# Substitutions in a minibinder against a dinitrogenase cofactor biosynthesis domain protein

The target is a dinitrogenase iron-molybdenum cofactor biosynthesis domain-containing protein from Actinomycetaceae, and the sequence here may be a single domain of it.

Target sequence: MRGMIRQNDIHVAVNVRGDHVGGGLGKAHTMAVATVADGAILSWEEIHVGWDLLHGQGPEGTHHGRIVRFMREHAISVVVTGHLGLPMRNTLGKLGVRVVTSDGIAKTVALEACNVSA

Starting binder: SSEAEREMDALLARVPIEIFEDFLEDRAENGSGDDDDDDDDDNEKFWKKMFKDFKKYLRRNGLGELLEQ

This is the structural model for those sequences.
């Protein structure tokens, strides 16, 4: 239910591979979108973004922006991935999106990422 | 950090962040391929092009005065 005030709701995007954080952000196959509040995941939706299949293909000029559009569309303030390139890390930083890198369990890392961001 | 990135940060301090976000989405629709997310891309070269493109975007949209000191 979205009717509540969500001042402390955090929207987290997680590059996932099974139950774990995946590898490179630009080659993610599945991104989870989580709403986190009060130390709990309120929702977890896995979206087949297929960026691994689109890397090097598709409309020109789109891959970096495809990722940014995803973050903006889902109101993402925290991204969790195994790794990412410096240009993308800096772009997300300028947009106020916090980046966490990990190879841990996806839901555990998503929660931990929200507890660190005071 | 590169000189281009520092100049970009200075510009972003004067520009509403929503304008930069709009620019990035416009660039995604009209940009040149997928090479801007390569993990081994040269960060300096990336920010030189980004800064050049953003200045051009601001001028095209009537915001060129933000480029003056």
């Amino acid at each position: 239910m979205r009717g509540m005030i969500r001042q402390n709701d955090i929207h987290v995007a997680v590059n996932v591979r099974g139950d774990h954080v995946g590898g490179g952000l630009g080659k993610a196959h599945t991104m989870a979108v989580a709403t986190v509040a009060d130390g709990a995941i309120l929702s977890w939706e896995e979206i087949h973004v297929g960026w691994d299949l689109l890397h090097g293909q598709g409309p020109e000029g789109t891959h970096h922006g495809r990722i940014v559009r995803f973050m903006r569309e889902h109101a993402i303030s925290v991204v969790v991935t195994g790794h990412l390139g410096l240009p993308m890390r800096n772009t997300l930083g300028k947009l106020g999106v916090r980046v966490v890198t990990s190879d841990g369990i996806a839901k555990t890392v998503a929660l931990e990422a929200c507890n660190v961001s005071a | 950090s590169s000189e281009a990135e520092r100049e970009m940060d200075a510009l972003l301090a004067r520009v509403p962040i929503e304008i930069f976000e709009d620019f990035l989405e416009d660039r995604a629709e009209n940009g040149s391929g997928d090479d801007d997310d390569d993990d081994d891309d040269d960060n300096e070269k990336f920010w030189k092009k980004m800064f050049k493109d953003f200045k051009k975007y601001l001028r095209r949209n009537g915001l060129g005065e933000l480029l003056e000191q």

The site is part helix and part loop. The target's helices carry nonpolar V68, L86, P87 and L95 alongside basic R69, R72 and K94. Its loops run from G24 to K27, from P59 to G61 and from H83 to G85, with glycines that leave the backbone accessible.

The binder is a helical protein of 69 residues, with an aspartate-rich loop between its second and third helices, and it starts without a reliably predicted position on the target. All structures and binding outcomes described here are computed, and none is measured. Each round alters the template, meaning the best design so far, and substitutions always refer to the binder.

## Round 1: E21S

E21S, in the second helix, leaves predicted affinity about the same. The binder has no dependable placement with either glutamate or serine, so trading this charge for a small polar group settles nothing. The starting design remains the template.

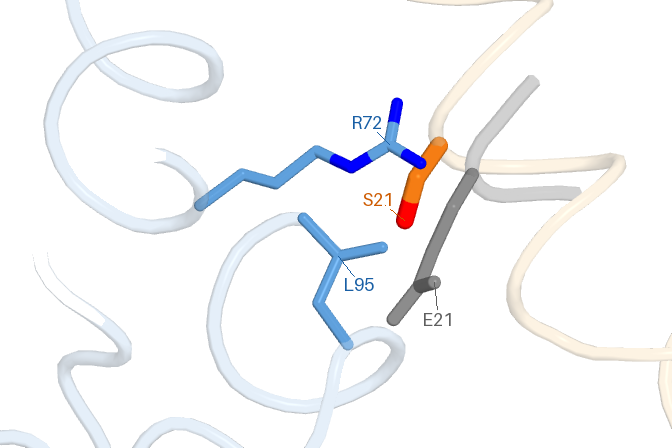
E21S, with the old side chain in gray, the new one in orange and target R72 and L95 in blue. Throughout, dashed lines are the polar contacts of just the one model drawn; the text follows the consensus of the predictions, so the two can differ.

## Round 2: D34E

The loop substitution D34E is predicted to be tolerated, without benefit, and is not kept. Glutamate retains the charge and adds a methylene, but it finds no consistent partner on the target, which may be why the extra reach is immaterial.

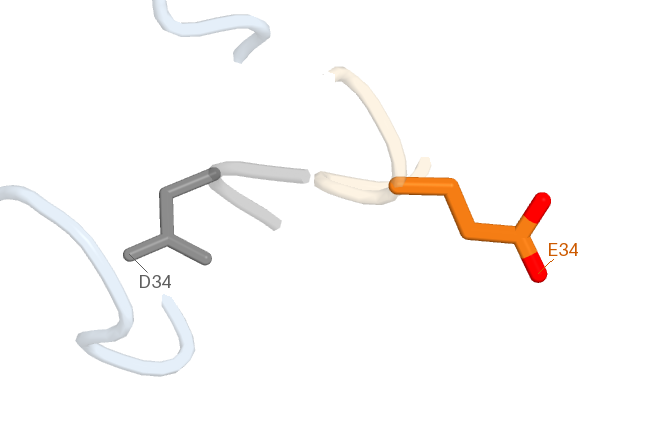
D34E, with the old binder laid onto the new pose and no target residue near enough to draw.

## Round 3: E5R

Reversing a charge in the first helix with E5R gives a predicted loss, so E5 stays. Arginine could be unwelcome at so basic a site, but neither version docks clearly enough to identify a repulsion.

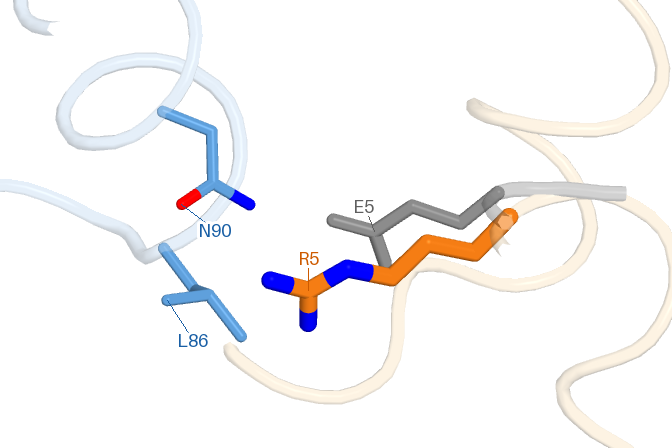
E5R with target L86 and N90, the old binder laid onto the new pose.

## Round 4: D9M

Predicted affinity is lower with D9M, and the template is unchanged. Another first-helix acid is removed, this time for a flexible nonpolar chain. The negative charge may be useful, though the placement is too uncertain for contacts to explain the result.

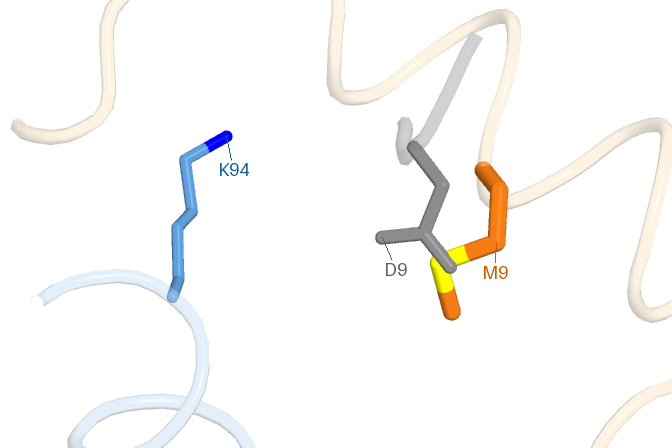
D9M with target K94.

## Round 5: D36K

D36K makes little difference to predicted affinity and is set aside. The binding mode is unresolved before and after. Perhaps the surrounding aspartates keep the loop acidic enough to absorb this charge reversal.

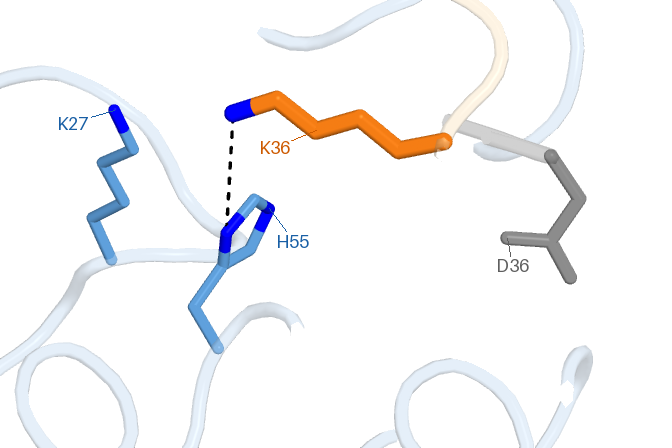
D36K with target K27 and H55, the old binder superimposed on the new pose.

## Round 6: L12F+E21M

Together, L12F+E21M are predicted to be damaging, and both are dropped. The first helix acquires an aromatic ring while the second exchanges an acid for a long nonpolar chain. With no trustworthy geometry for either complex, the loss cannot be assigned to one substitution.

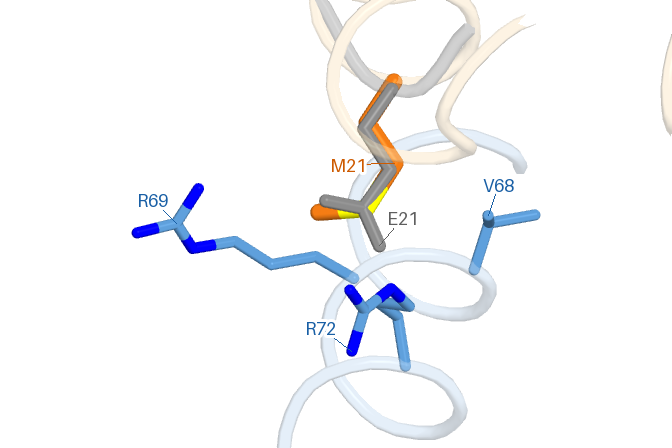
E21M with target V68, R69 and R72, the old binder laid onto the new pose.

## Round 7: G31Q

G31Q is predicted to be neutral, so the template keeps glycine. Where the loop had no defined contacts, glutamine now rests against target P59. That contact may be too peripheral to help, or may be offset by the loss of glycine's flexibility.

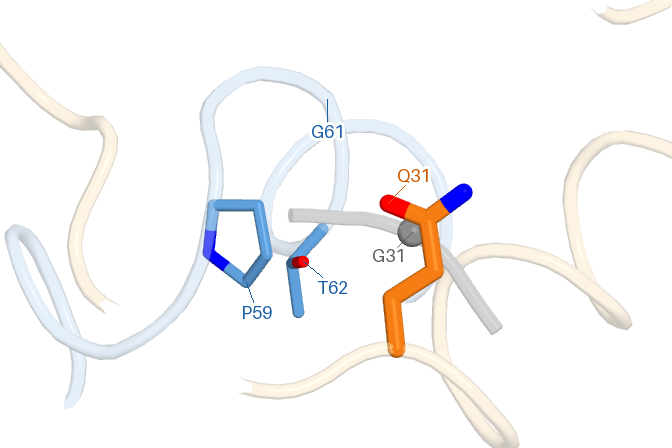
G31Q with target P59, G61 and T62.

## Round 8: E5Y+I17R

A predicted loss follows E5Y+I17R, and the pair is discarded. Tyrosine replaces a first-helix acid, and arginine replaces a hydrophobic residue in the second helix. Both make the binder less negative, which may suit this site poorly, but there are no reliable contacts to check that against.

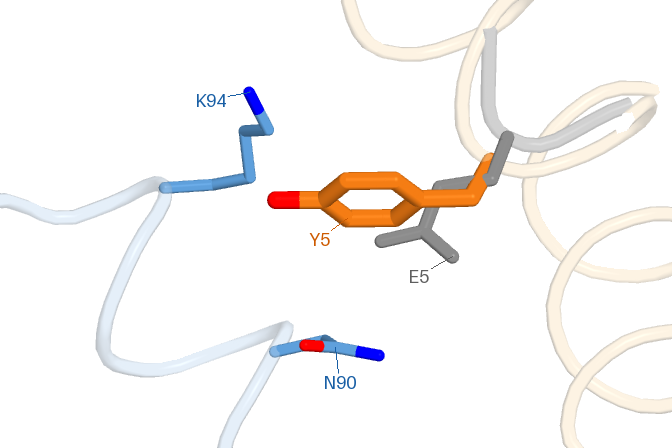
E5Y with target N90 and K94.

## Round 9: E29Q+W47N

With E29Q+W47N, predicted affinity is lower and the template stands. The loop loses a charge, and the third helix gives up a large aromatic surface for a residue that forms helices poorly. Either could matter, and the uncertain docking does not separate them.

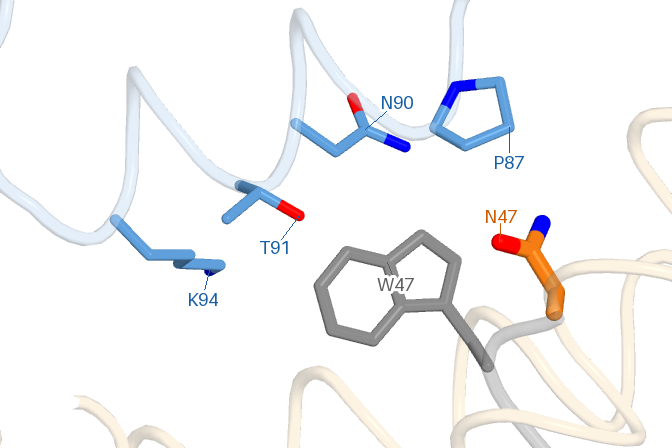
W47N with target P87, N90, T91 and K94.

## Round 10: E21A

E21A brings a predicted gain and becomes the new template. The previously unplaced binder now has a defined position, with A21 of its second helix lying against target R72.

Removing charge and bulk is probably not the whole explanation, since serine does both to no effect. Alanine is also nonpolar and strongly favors a helix, so it may steady this segment while allowing a close approach. Methionine shares those properties but is larger, and its result is confounded by L12F.

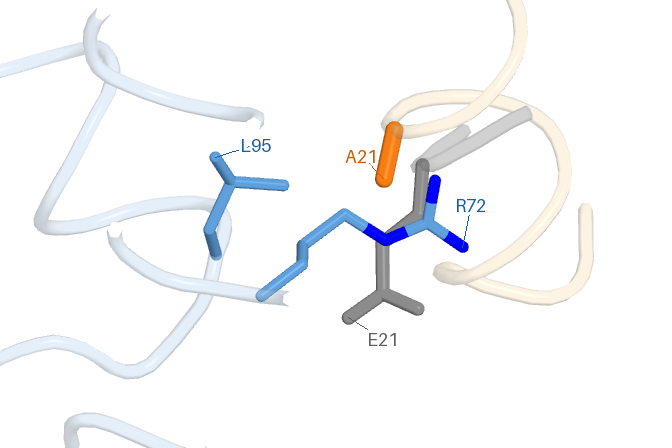
E21A with target R72 and L95.

## Round 11: I17F+N43E

I17F+N43E is predicted to be damaging and is not carried forward. In the template, binder I17 meets target L95, while N43 in the third helix grazes target L86, P87 and N90. Afterwards the binder's placement is uncertain again. The ring may fit poorly where isoleucine sat, or the new charge may be awkward beside a largely nonpolar patch.

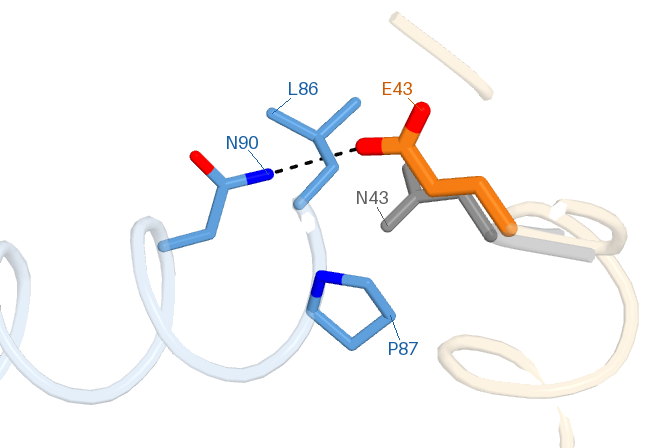
N43E with target L86, P87 and N90.

## Round 12: E29D

Shortening a loop acid with E29D is predicted to be advantageous, and the template takes it up. Aspartate preserves glutamate's salt bridge to target R69, and binder E25 gains a backbone hydrogen bond to the same arginine. A plausible reading is that the shorter side chain holds that arginine nearer the end of the binder's second helix.

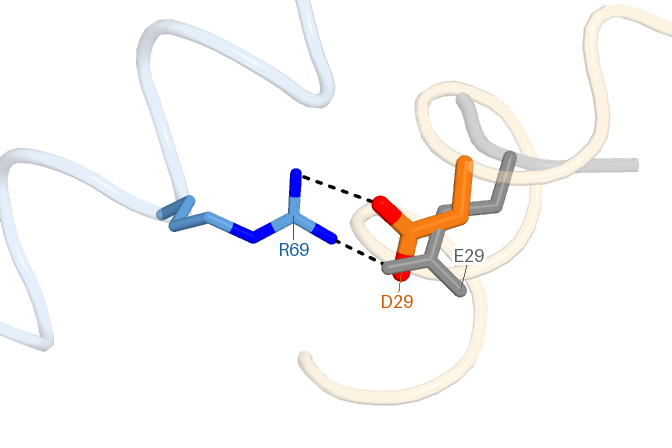
E29D with target R69.

## Round 13: A28E

Predicted affinity is higher with the loop substitution A28E, which joins the template. Alanine sat against target G65, whereas glutamate only brushes target T62, and the binder shifts. Binder L24 now meets target T91 and L95, and binder E25 reaches target V68.

In exchange, target R69 loses its salt bridge with binder D29 and its backbone hydrogen bond with binder E25, and binder N43 leaves target L86. The benefit probably comes from better nonpolar packing along the second helix, since the glutamate itself touches so little.

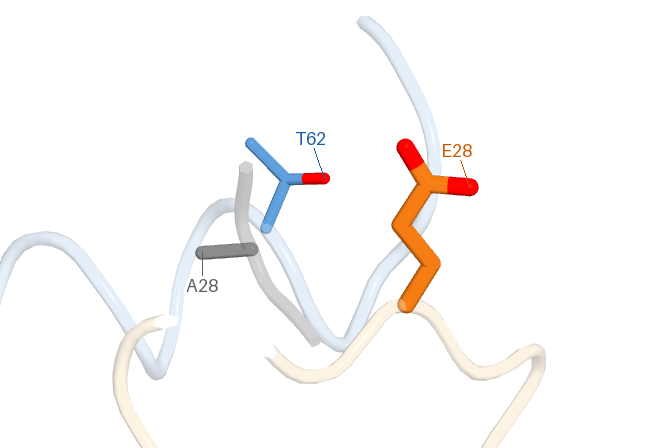
A28E with target T62, the old binder superimposed on the new pose.

## Round 14: E18S

E18S, in the second helix, produces a predicted loss, so E18 is retained. Both side chains only skim target R72, although glutamate could attract it from a distance. Elsewhere, binder F20, E25 and D36 lose their packing with target K94, V68 and H83, respectively. Binder E25 recovers its backbone hydrogen bond to target R69 and binder F46 meets target H64, but these apparently do not compensate.

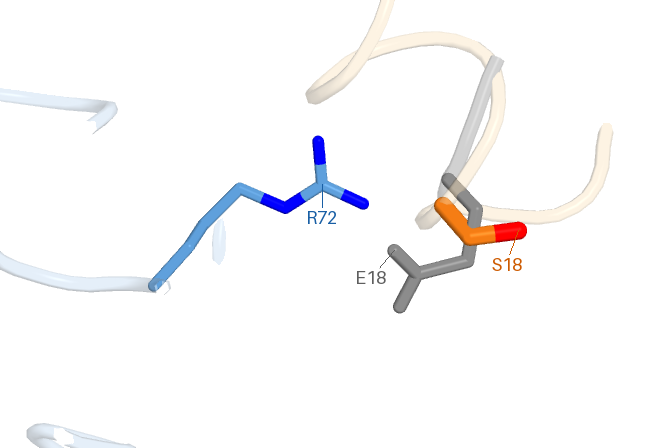
E18S with target R72.

## Round 15: E28H

E28H is predicted to be tolerated but offers no advance, and E28 stays. Histidine makes glancing contact with target E60 and G61 as well as T62. Binder F46 gains contact with target H64, while binder D35 loses a main-chain hydrogen bond with target G85. That such different residues fare alike suggests the predicted gain over alanine does not require a negative charge.

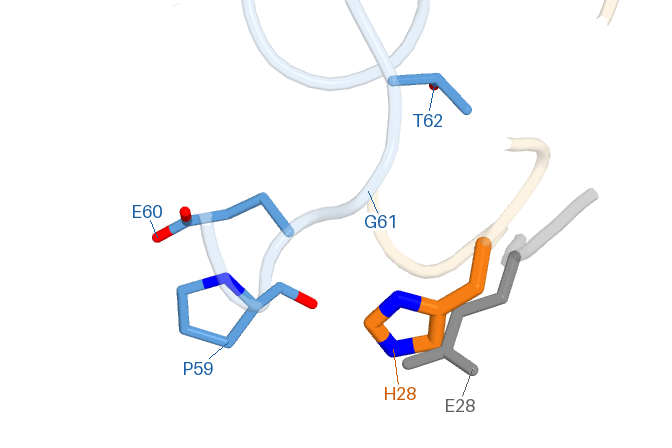
E28H with target P59, E60, G61 and T62.

## Round 16: E25I+D37P

The pair E25I+D37P yields a predicted gain, and both enter the template. Binder E25 lay against target V68 and R69 and formed salt bridges with R69 and R72. Isoleucine gives up the bridges but packs with all these residues, presumably using the valine and the aliphatic stems of the arginines.

In the loop, binder D37 hardly reached target G85 and L86. Proline nestles among target G26, H63, H64, I67 and M88, with a main-chain hydrogen bond to G85. A compact, uncharged ring may suit this partly nonpolar pocket while stiffening the loop.

The binder moves as well. Its E18 gains a backbone hydrogen bond to target R72, its D35 a hydrogen bond to target H64, and its D36 a salt bridge to target K27. Binder A21, D35 and D36 release target R72, G85 and H83, respectively. Proline's contacts change more, but neither substitution is tested alone, so the credit belongs to the pair.

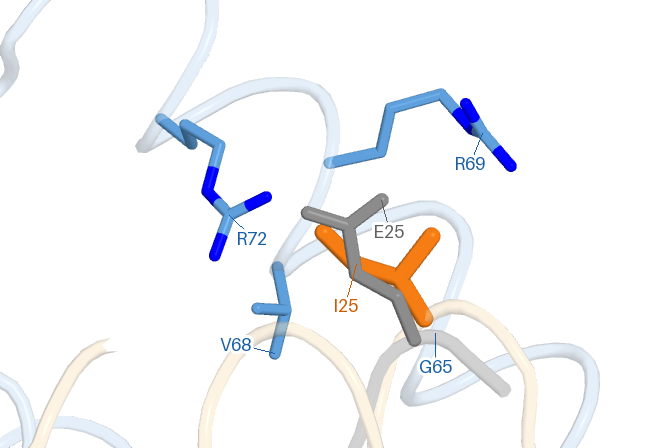
E25I with target G65, V68, R69 and R72.

## Round 17: I17P

I17P lowers predicted affinity and is rejected. Isoleucine supplied a hydrophobic contact with target L95, whereas proline makes no lasting contact. Lacking an amide hydrogen, proline may also disturb the second helix.

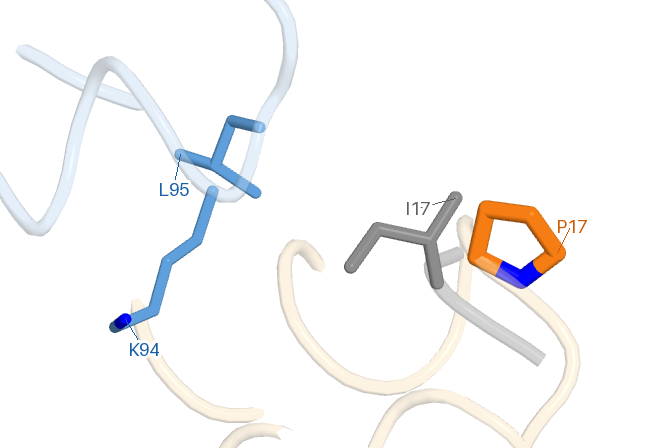
I17P with target K94 and L95.

## Round 18: D38R

D38R causes a large predicted loss, and the template keeps its aspartate. Binder D38 fits against target G24 and H83, accepts hydrogen bonds from the backbone of target L25 and G26, and forms a salt bridge with target K27. Its own backbone bonds to target H83.

Arginine holds none of these contacts. The binder shifts, and its D35, D36 and P37 lose their interactions with target H64, K27 and G26, respectively. Backbone amides beside a lysine make a natural site for a small anion, so a long cation probably cannot sit there and unseats the neighboring loop.

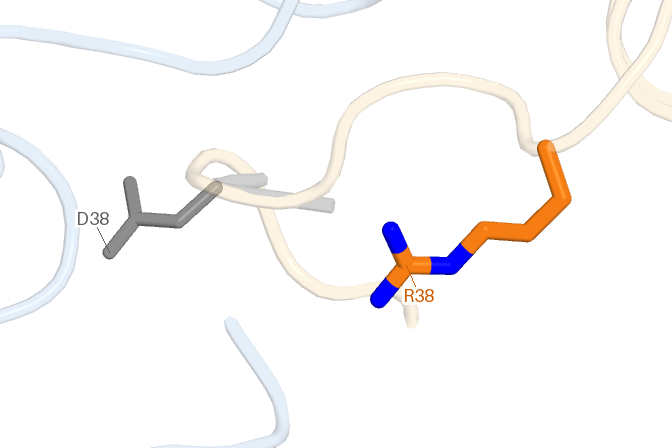
D38R, with the old binder laid onto the new pose and no target residue close enough to show.

## Round 19: L12V

L12V, in the first helix, is predicted to be damaging, and leucine stays. Leucine leans against target K94, while valine has no persistent partner. Valine is probably too short to reach the lysine, and its branching near the backbone is less favorable in a helix.

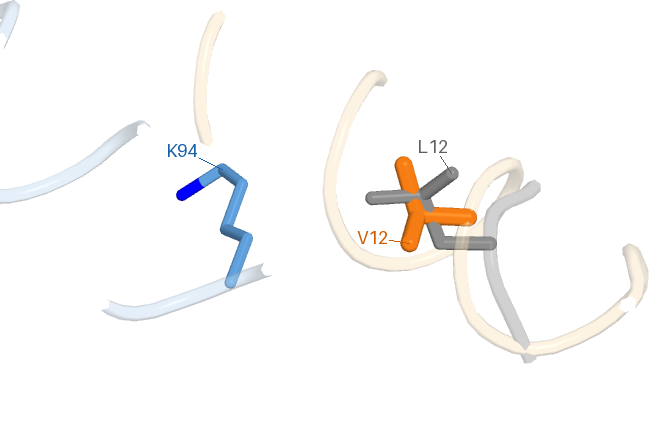
L12V with target K94.

## The final design: E21A+E25I+A28E+E29D+D37P

The best design is the template from round 16. It shows a large predicted gain over the start, and its interface is modelled with confidence.

Final sequence: SSEAEREMDALLARVPIEIFADFLIDREDNGSGDDDPDDDDDNEKFWKKMFKDFKKYLRRNGLGELLEQ

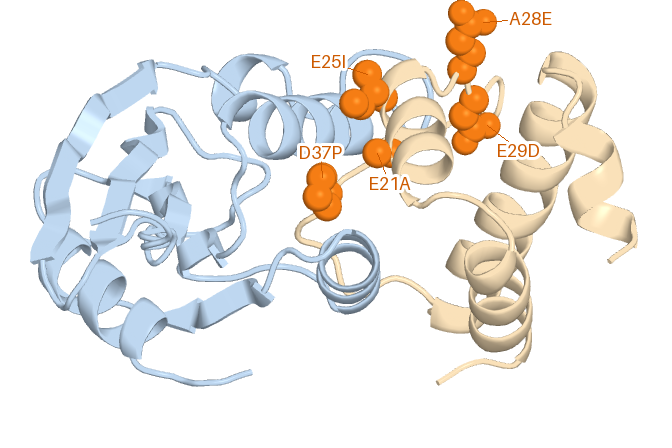
The final complex, with the target in pale blue, the binder in pale orange and side chains that differ from the start as orange spheres.

## What this target wants from a binder

The predictions favor an acidic loop anchored by a short carboxylate at binder position 38, facing the target's backbone at L25 and G26 and the charge of K27. Beside it, binder P37 fills a pocket, while D35 and D36 engage target H64 and K27.

Along the second helix they favor nonpolar side chains at binder positions 17, 20, 24 and 25, which together cover target V68, T91, L95 and the adjacent basic residues. The evidence for I25 and P37 is joint. Alanine is the preferred residue among those tried at 21, as is aspartate at 29, although the contacts that accompanied their adoption do not survive, and D29 ends up near the like charge of target E60. Binder position 28 accepts glutamate or histidine.

Around this core, binder E18 and D22 engage target R72, while binder E5, D9 and L12 gather at target K94. Aromatic F46 and W47 of the binder cover target H64, P87, N90 and T91, though neither is tested alone.

The predictions argue most strongly against arginine at 38. They also disfavor proline at 17, a shorter hydrophobic side chain at 12, and the tested replacements of the acids at 5, 9 and 18.